The target, a DUF2294 family protein from an Actinomycetes bacterium: MASDSKSRDDMRMRICDAVVGAMRDATGRGPTGARCTIDRDVVYVYLQDGLSSAERTLVERGRGAAVLTLRRTYQDAARNDMTRAVTAITGREVRAFMSADHVDPDCSVEVFVLGDRLAADAD

The starting design, a 66-residue minibinder: SQEEWRKRLKEKFRPVYKQAKKPQLTSEQIRELLEDLDEEPQTDSVKNLKMILEVALEQAEEYERQ

Computed backbone of the complex, before any changes:
Amino acid sequence: MASDSKSRDDMRMRICDAVVGAMRDATGRGPTGARCTIDRDVVYVYLQDGLSSAERTLVERGRGAAVLTLRRTYQDAARNDMTRAVTAITGREVRAFMSADHVDPDCSVEVFVLGDRLAADAD
Amino acid sequence: SQEEWRKRLKEKFRPVYKQAKKPQLTSEQIRELLEDLDEEPQTDSVKNLKMILEVALEQAEEYERQ
């Protein structure tokens, strides 16, 4: 019971770290809040505080739509890194990737739909 | 370093625009963002975003010349 909960907590933490790292690599700044939920075959990571101060300034100037477009470009650039990390951590194929962004409040979500295990142990 | 990160950023964006694919922002839209940022204090955050936009501008202009 406790070891299963600790293993799940460790997996969720590793997924958060990987997603934050991929976004940092794509944009120069990663979000400061991240929370992962694993619900059977759906893994989602809720992210907070992902906008840089420069991006926030553009939002304040009425450029929110352009900032959202730019962030979708970042997520597309980070997609393969994120999906490979989720597969490495979970041992399962990522069949689908979806993301959404919001500027006020500043939050986003990265969603991974898992498929079959890549390898099965005979244990 | 910041310069190594900027180099990797340019490489990440270049495959997206290299094949004459339509950019998500037009060169006009990118220039408007750059003009807004020019009016702000030139902090590291502003400088970094300007670099991202300058790479995007080059690729948008190349697409538009085709």

The site was mostly helical. The binder's first helix lay against target residues Asp25 to Gly28, Thr73, Tyr74 and Asp81. Its second helix faced the target's Leu58, Arg61, Arg63 and Ala66, and its third reached Ser53 to Glu55, Leu58, Leu70 and Tyr74. All structures and binding effects described here were computed, not observed. Each candidate was compared with the parent sequence, meaning the best design up to that point, and every replacement was in the binder.

The first candidate carried K22Y, at a loop lysine with no steady target contact. It was predicted to outperform the parent sequence. Tyr22 rested against the target's Arg72, while the binder's Gln24 left Thr69. A neutral side chain probably suited an arginine neighbor better than a positive one did. K22Y was carried forward.

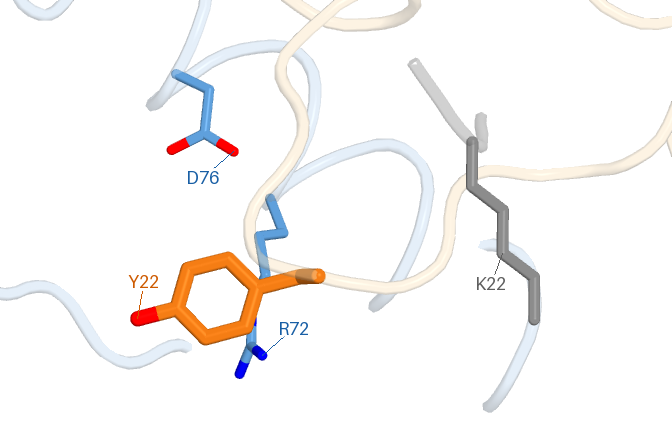
K22Y near target Arg72 and Asp76, with the old binder laid onto the new pose, the old side chain gray, the new one orange and target residues blue. Only one of the repeated predictions is pictured each time, with dashes for its possible hydrogen bonds; the description keeps to bonds found in a majority of the models.

Y22Q exchanged the ring lying against Arg72 for an amide. This was expected to make binding no different. Gln22 still touched Arg72 and added a hydrogen bond to the target's Asp76, so the ring seemed dispensable. The parent sequence kept Tyr22.

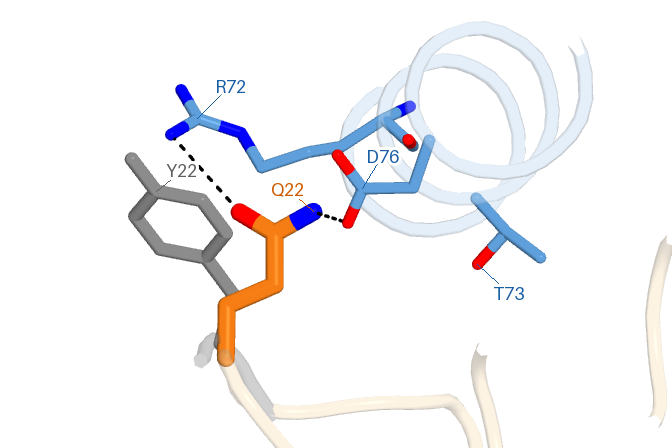
Y22Q with target Arg72, Thr73 and Asp76.

W5H/E39W altered two helices. In the first, Trp5 had hydrogen-bonded to the target's Asp25 backbone and covered Thr27 and Gly28; in the second, Glu39 had formed a salt bridge with Arg61. With these replacements, predicted binding was compromised. His5 reached only Gly28, and Trp39 merely grazed Arg61. The binder's Leu9, Lys12 and Phe13 gained contacts along target residues 25 to 27, but Gln24 and Asn48 lost hydrogen bonds and Ile52 left Thr27. Either replacement could have been responsible, and neither was kept.

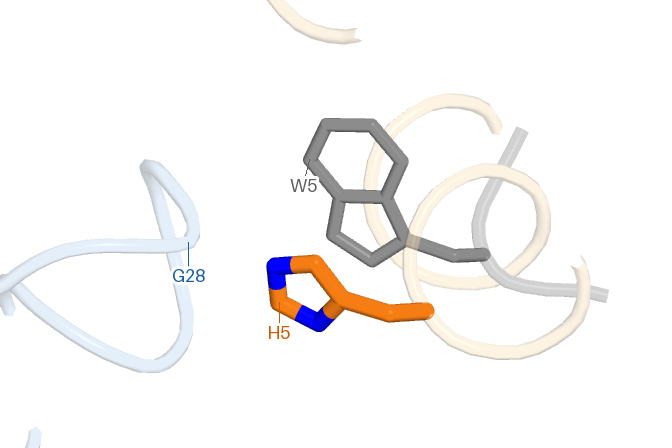
W5H with target Gly28, the old binder laid onto the new pose.

Y22N/E39K changed the tyrosine beside Arg72 and reversed the charge of the glutamate paired with Arg61. Judged against the parent sequence, it conferred essentially no change in modelled binding, and it was set aside. Asn22 touched Arg72 and hydrogen-bonded to Asp76. Lys39 found no lasting partner, and the binder's Asp36 also lost its bridge to Arg61. Glu39 therefore looked nonessential, although Asn22 may have offset a cost.

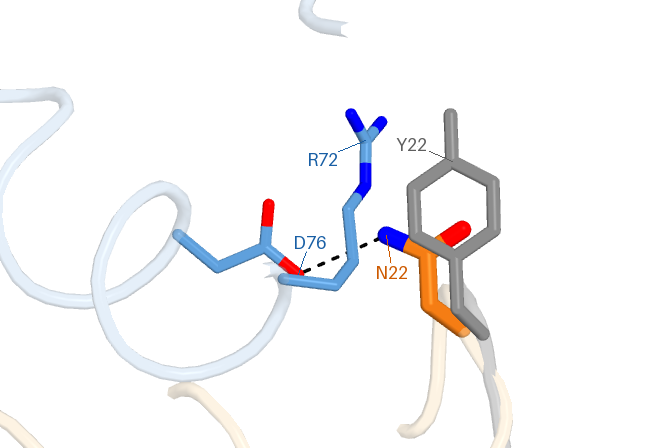
Y22N with target Arg72 and Asp76.

Q19N/Q59V replaced glutamines in the first and third helices, neither in steady contact with the target. The pair was predicted to outperform the parent sequence. Asn19 and Val59 made no steady contact either, and the binder's Trp5 slipped off Gly28. The contacts did not explain the gain, and neither replacement was tested alone. Both joined K22Y in the parent sequence.

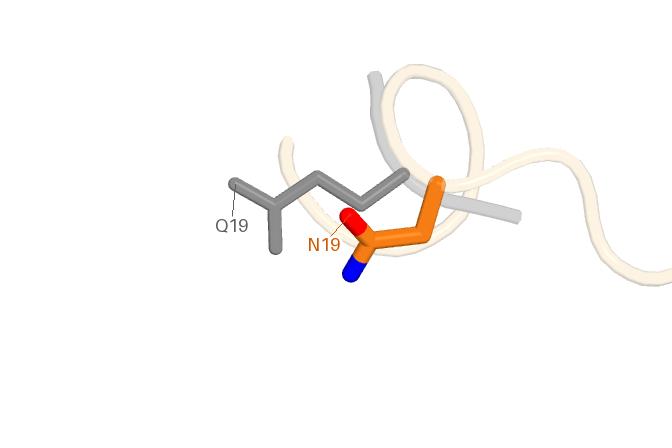
Q19N, with no target residue close enough to be drawn.

W5Y/K21E changed the tryptophan bonded to the Asp25 backbone and a loop lysine close to the like charge of the target's Arg79. Adding these was expected to leave binding about the same. Tyr5 preserved the hydrogen bond, suggesting that another large aromatic donor could serve there. Glu21 removed the repulsion but formed no steady contact. The parent sequence stood.

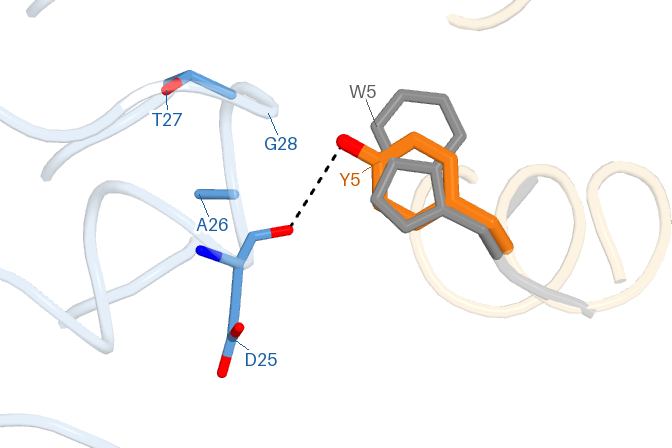
W5Y with target Asp25, Ala26, Thr27 and Gly28.

F13Y added a hydroxyl to a first-helix ring nestled among the target's Thr73, Tyr74 and Ala77. Modelled binding was practically untouched. Tyr13 held Thr73 and Ala77, though not Tyr74, so the ring apparently still covered enough of this patch. Phe13 was retained.

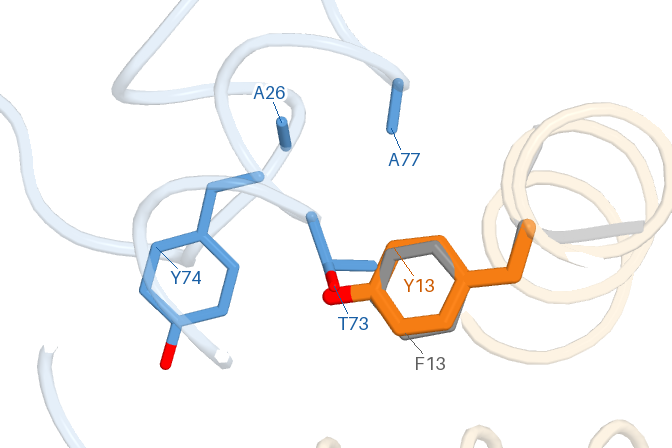
F13Y with target Ala26, Thr73, Tyr74 and Ala77.

F13Q/D36W replaced that same ring along with Asp36, a second-helix residue that lay against Arg61 and formed salt bridges with Arg61 and Arg63. Relative to the parent sequence, it conferred greatly diminished predicted binding and was dropped. Gln13 touched only Thr73. Trp36 leaned on Arg61 but had no charge to pair with it, and the binder's Glu39 lost its bridge too. Both lost nonpolar contact and lost charge pairing plausibly contributed.

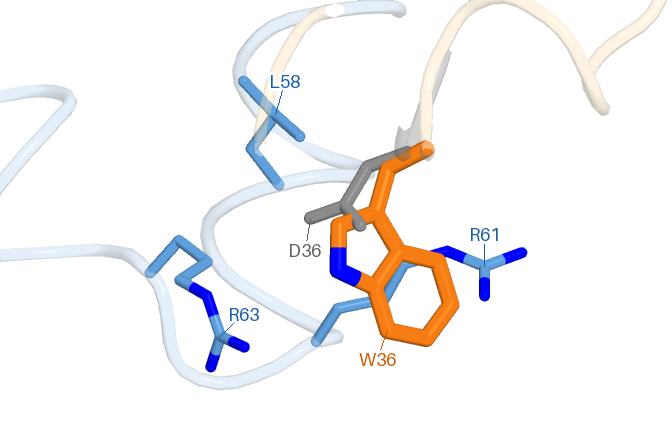
D36W with target Leu58, Arg61 and Arg63.

L33E put an acid in place of a second-helix leucine that touched the target's Leu58, Arg63 and Ala66. It was predicted to underperform the parent sequence. Glu33 stayed against Arg63 and Ala66 and even formed a salt bridge with Arg63, but it lost Leu58, and the binder's Leu25 left Leu70. The new ion pair probably could not repay the loss of hydrophobic packing, so Leu33 stayed.

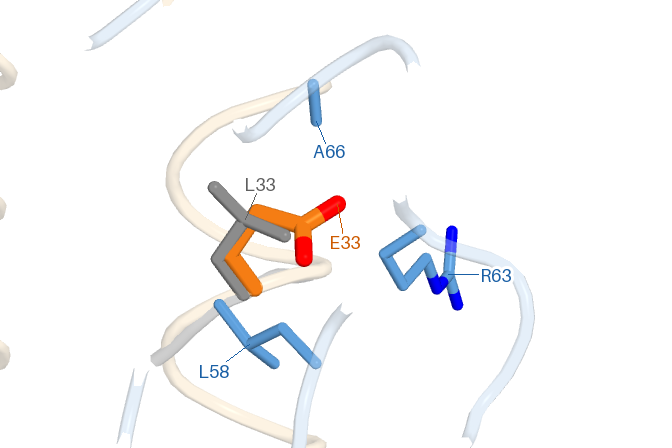
L33E with target Leu58, Arg63 and Ala66.

F13I/V46P changed the ring over Thr73, Tyr74 and Ala77, and a third-helix valine that only brushed the target's Ala54. These replacements were expected to make binding much weaker, and were discarded. Ile13 hardly reached Thr73 and Ala77, and Pro46 had no steady contact. The binder's Leu37 gained Ala54, but Ser45 lost its hydrogen bonds to Ser53 and Ala54, and Asn48 its bond to Thr27. Isoleucine may have covered the patch poorly, and proline, lacking a backbone NH, may have disturbed the helix; their effects were not separated.

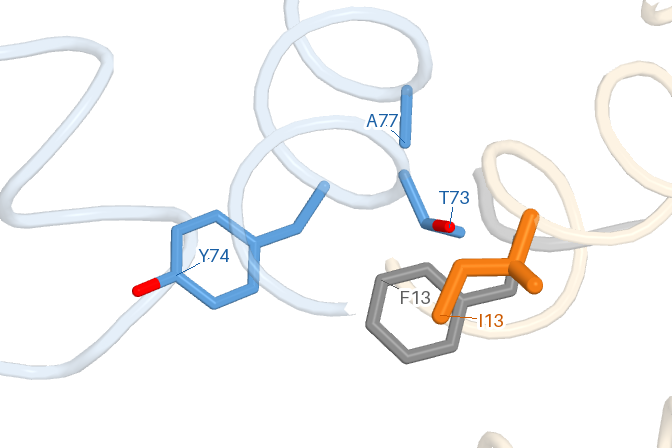
F13I with target Thr73, Tyr74 and Ala77.

Y22H/N48S changed the tyrosine at Arg72 and a third-helix asparagine hydrogen-bonded to the target's Thr27 backbone. Predicted binding was largely unaffected, and the parent sequence remained. His22 still met Arg72, whereas Ser48 made no steady contact. The bond to Thr27 therefore seemed to contribute little.

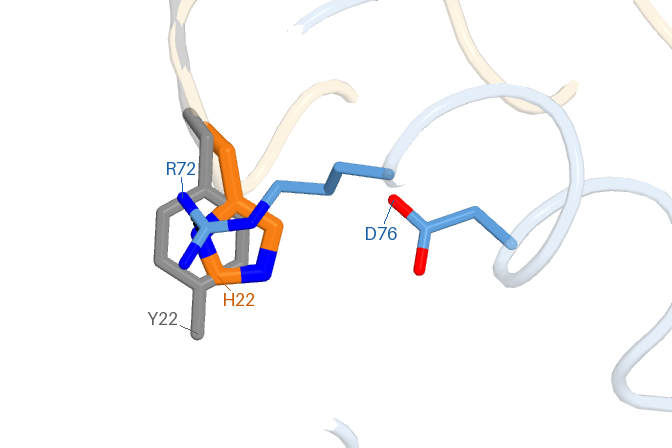
Y22H with target Arg72 and Asp76.

L33A/D36H shortened the leucine spanning Leu58, Arg63 and Ala66 and replaced the aspartate bridging Arg61 and Arg63. Against the parent sequence, it conferred sharply diminished modelled binding and was not kept. Ala33 touched only Leu58, and His36 met Arg63 without a salt bridge. The binder's Glu39 also lost Arg61, and its Leu53 lost Leu70. Packing and charge pairing had both eroded, which probably accounted for the large drop.

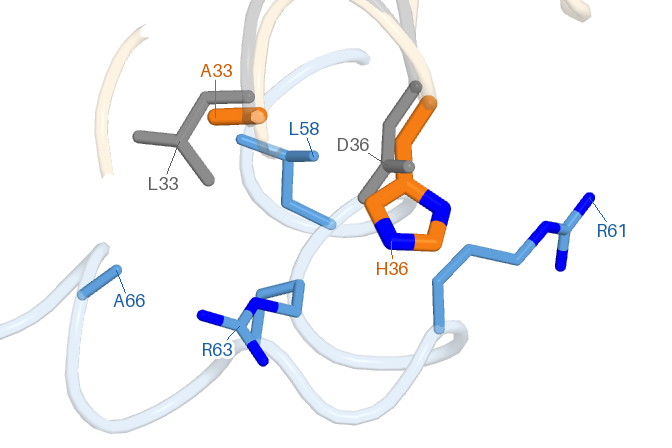
D36H and L33A with target Leu58, Arg61, Arg63 and Ala66.

D36E/E40I lengthened the bridging acid and replaced a loop glutamate that touched the target's Thr57 and paired with Arg61. It was predicted to match the parent sequence, which stayed in place. Glu36 preserved the bridges to Arg61 and Arg63 and reached Leu58. Ile40 lay against Thr57 and Arg61, and the binder's Val46 settled onto Ala54. Charge apparently mattered more at position 36 than at 40.

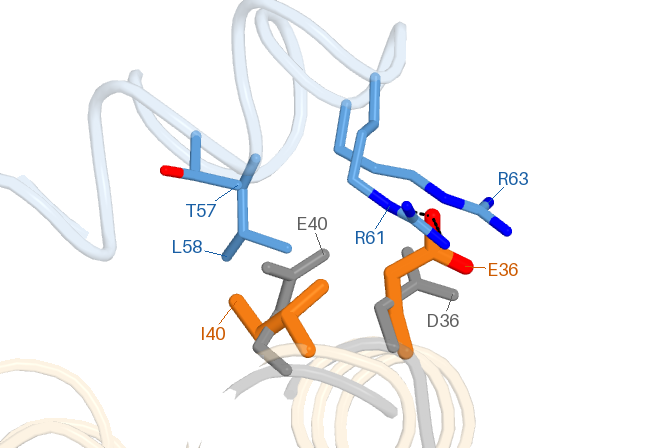
D36E and E40I with target Thr57, Leu58, Arg61 and Arg63.

L33A was then tried alone, trimming the side chain that met Leu58, Arg63 and Ala66. It was expected to make binding weaker and was not adopted. Ala33 again reached only Leu58; the binder's Leu49 gained Leu58, but Leu53 lost Leu70. Together with L33E, this suggested a need for nonpolar bulk. The drop was smaller than with L33A/D36H, implying that losing Asp36 had carried its own cost.

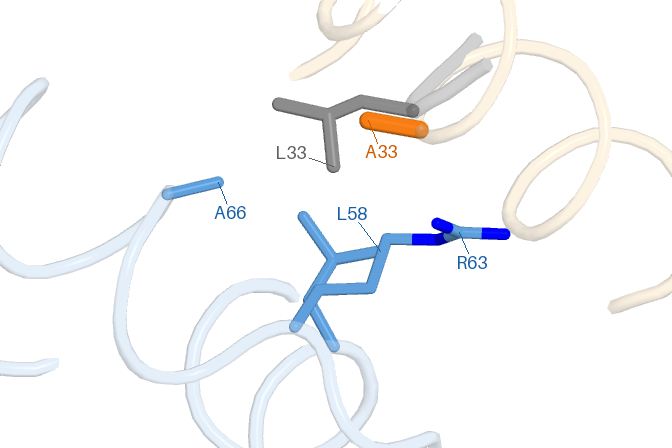
L33A with target Leu58, Arg63 and Ala66.

L37M/N48L replaced a second-helix leucine resting on the target's Leu58 and the asparagine bonded to Thr27. Computed binding was virtually unchanged, as was the choice of parent sequence. Met37 touched Thr57 and Leu58, and Leu48 touched Gly28. The binder's Asp36 and Leu49 also met Leu58, while Leu53 left Leu70. Methionine seemed an adequate hydrophobic stand-in.

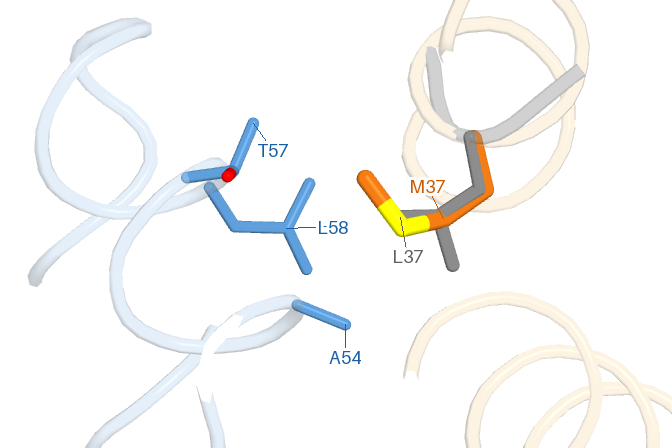
L37M with target Ala54, Thr57 and Leu58.

Y22N/L37Q placed amides where tyrosine had met Arg72 and leucine had met Leu58. Compared with the parent sequence, it conferred diminished predicted binding and was set aside. Asn22 again touched Arg72 and bonded to Asp76, but Gln37 only skimmed Ala54 and Leu58. The binder's Asp36 lost Arg61, and Glu40 left Thr57. Since Y22N had been tolerated in an earlier pair, polar Gln37 was the likelier cause, though it was never isolated.

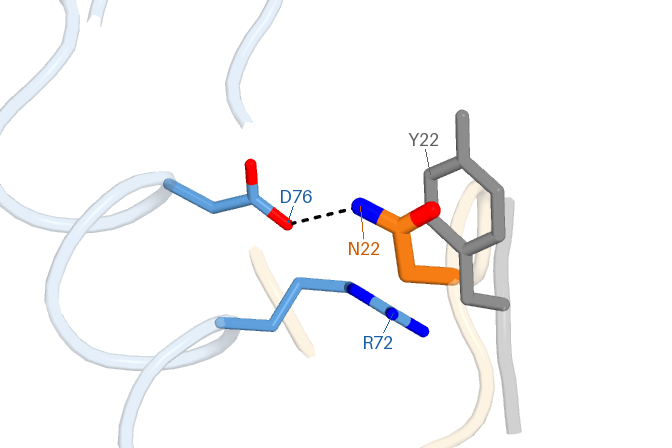
Y22N with target Arg72 and Asp76.

The best design overall carried Q19N/K22Y/Q59V and was predicted to bind far better than the start, with a confidently modelled interface.

Its sequence: SQEEWRKRLKEKFRPVYKNAKYPQLTSEQIRELLEDLDEEPQTDSVKNLKMILEVALEVAEEYERQ

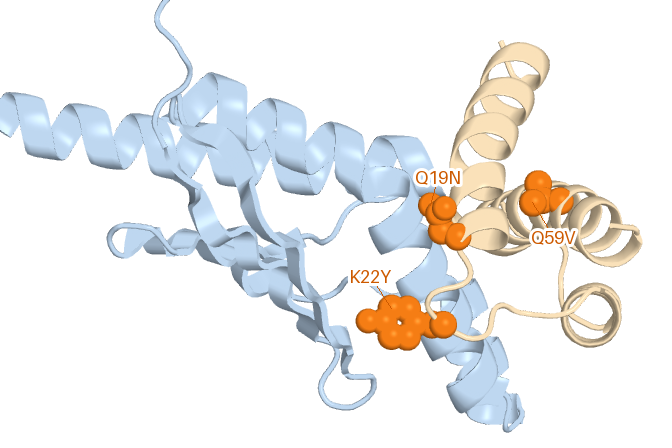
The whole final complex, with the target pale blue, the binder pale orange and the side chains that differ from the start as orange spheres.

For this target, the predictions favored hydrophobic bulk around its Leu58, supplied by leucine at binder position 33 and leucine or methionine at 37. They favored aspartate or glutamate at 36 to pair with Arg61 and Arg63, and phenylalanine or tyrosine at 13 over Thr73 and Ala77. Position 22 did better with a neutral residue reaching Arg72 than with lysine, and position 5 accepted tryptophan or tyrosine bonded to the Asp25 backbone. Positions 39, 40 and 48 appeared more forgiving, while Asn19 and Val59 helped as a pair for unexplained reasons. The replacements to avoid were alanine or glutamate at 33 and, on the less certain evidence of paired changes, loss of the acid at 36, loss of the ring at 13, glutamine at 37 and proline at 46.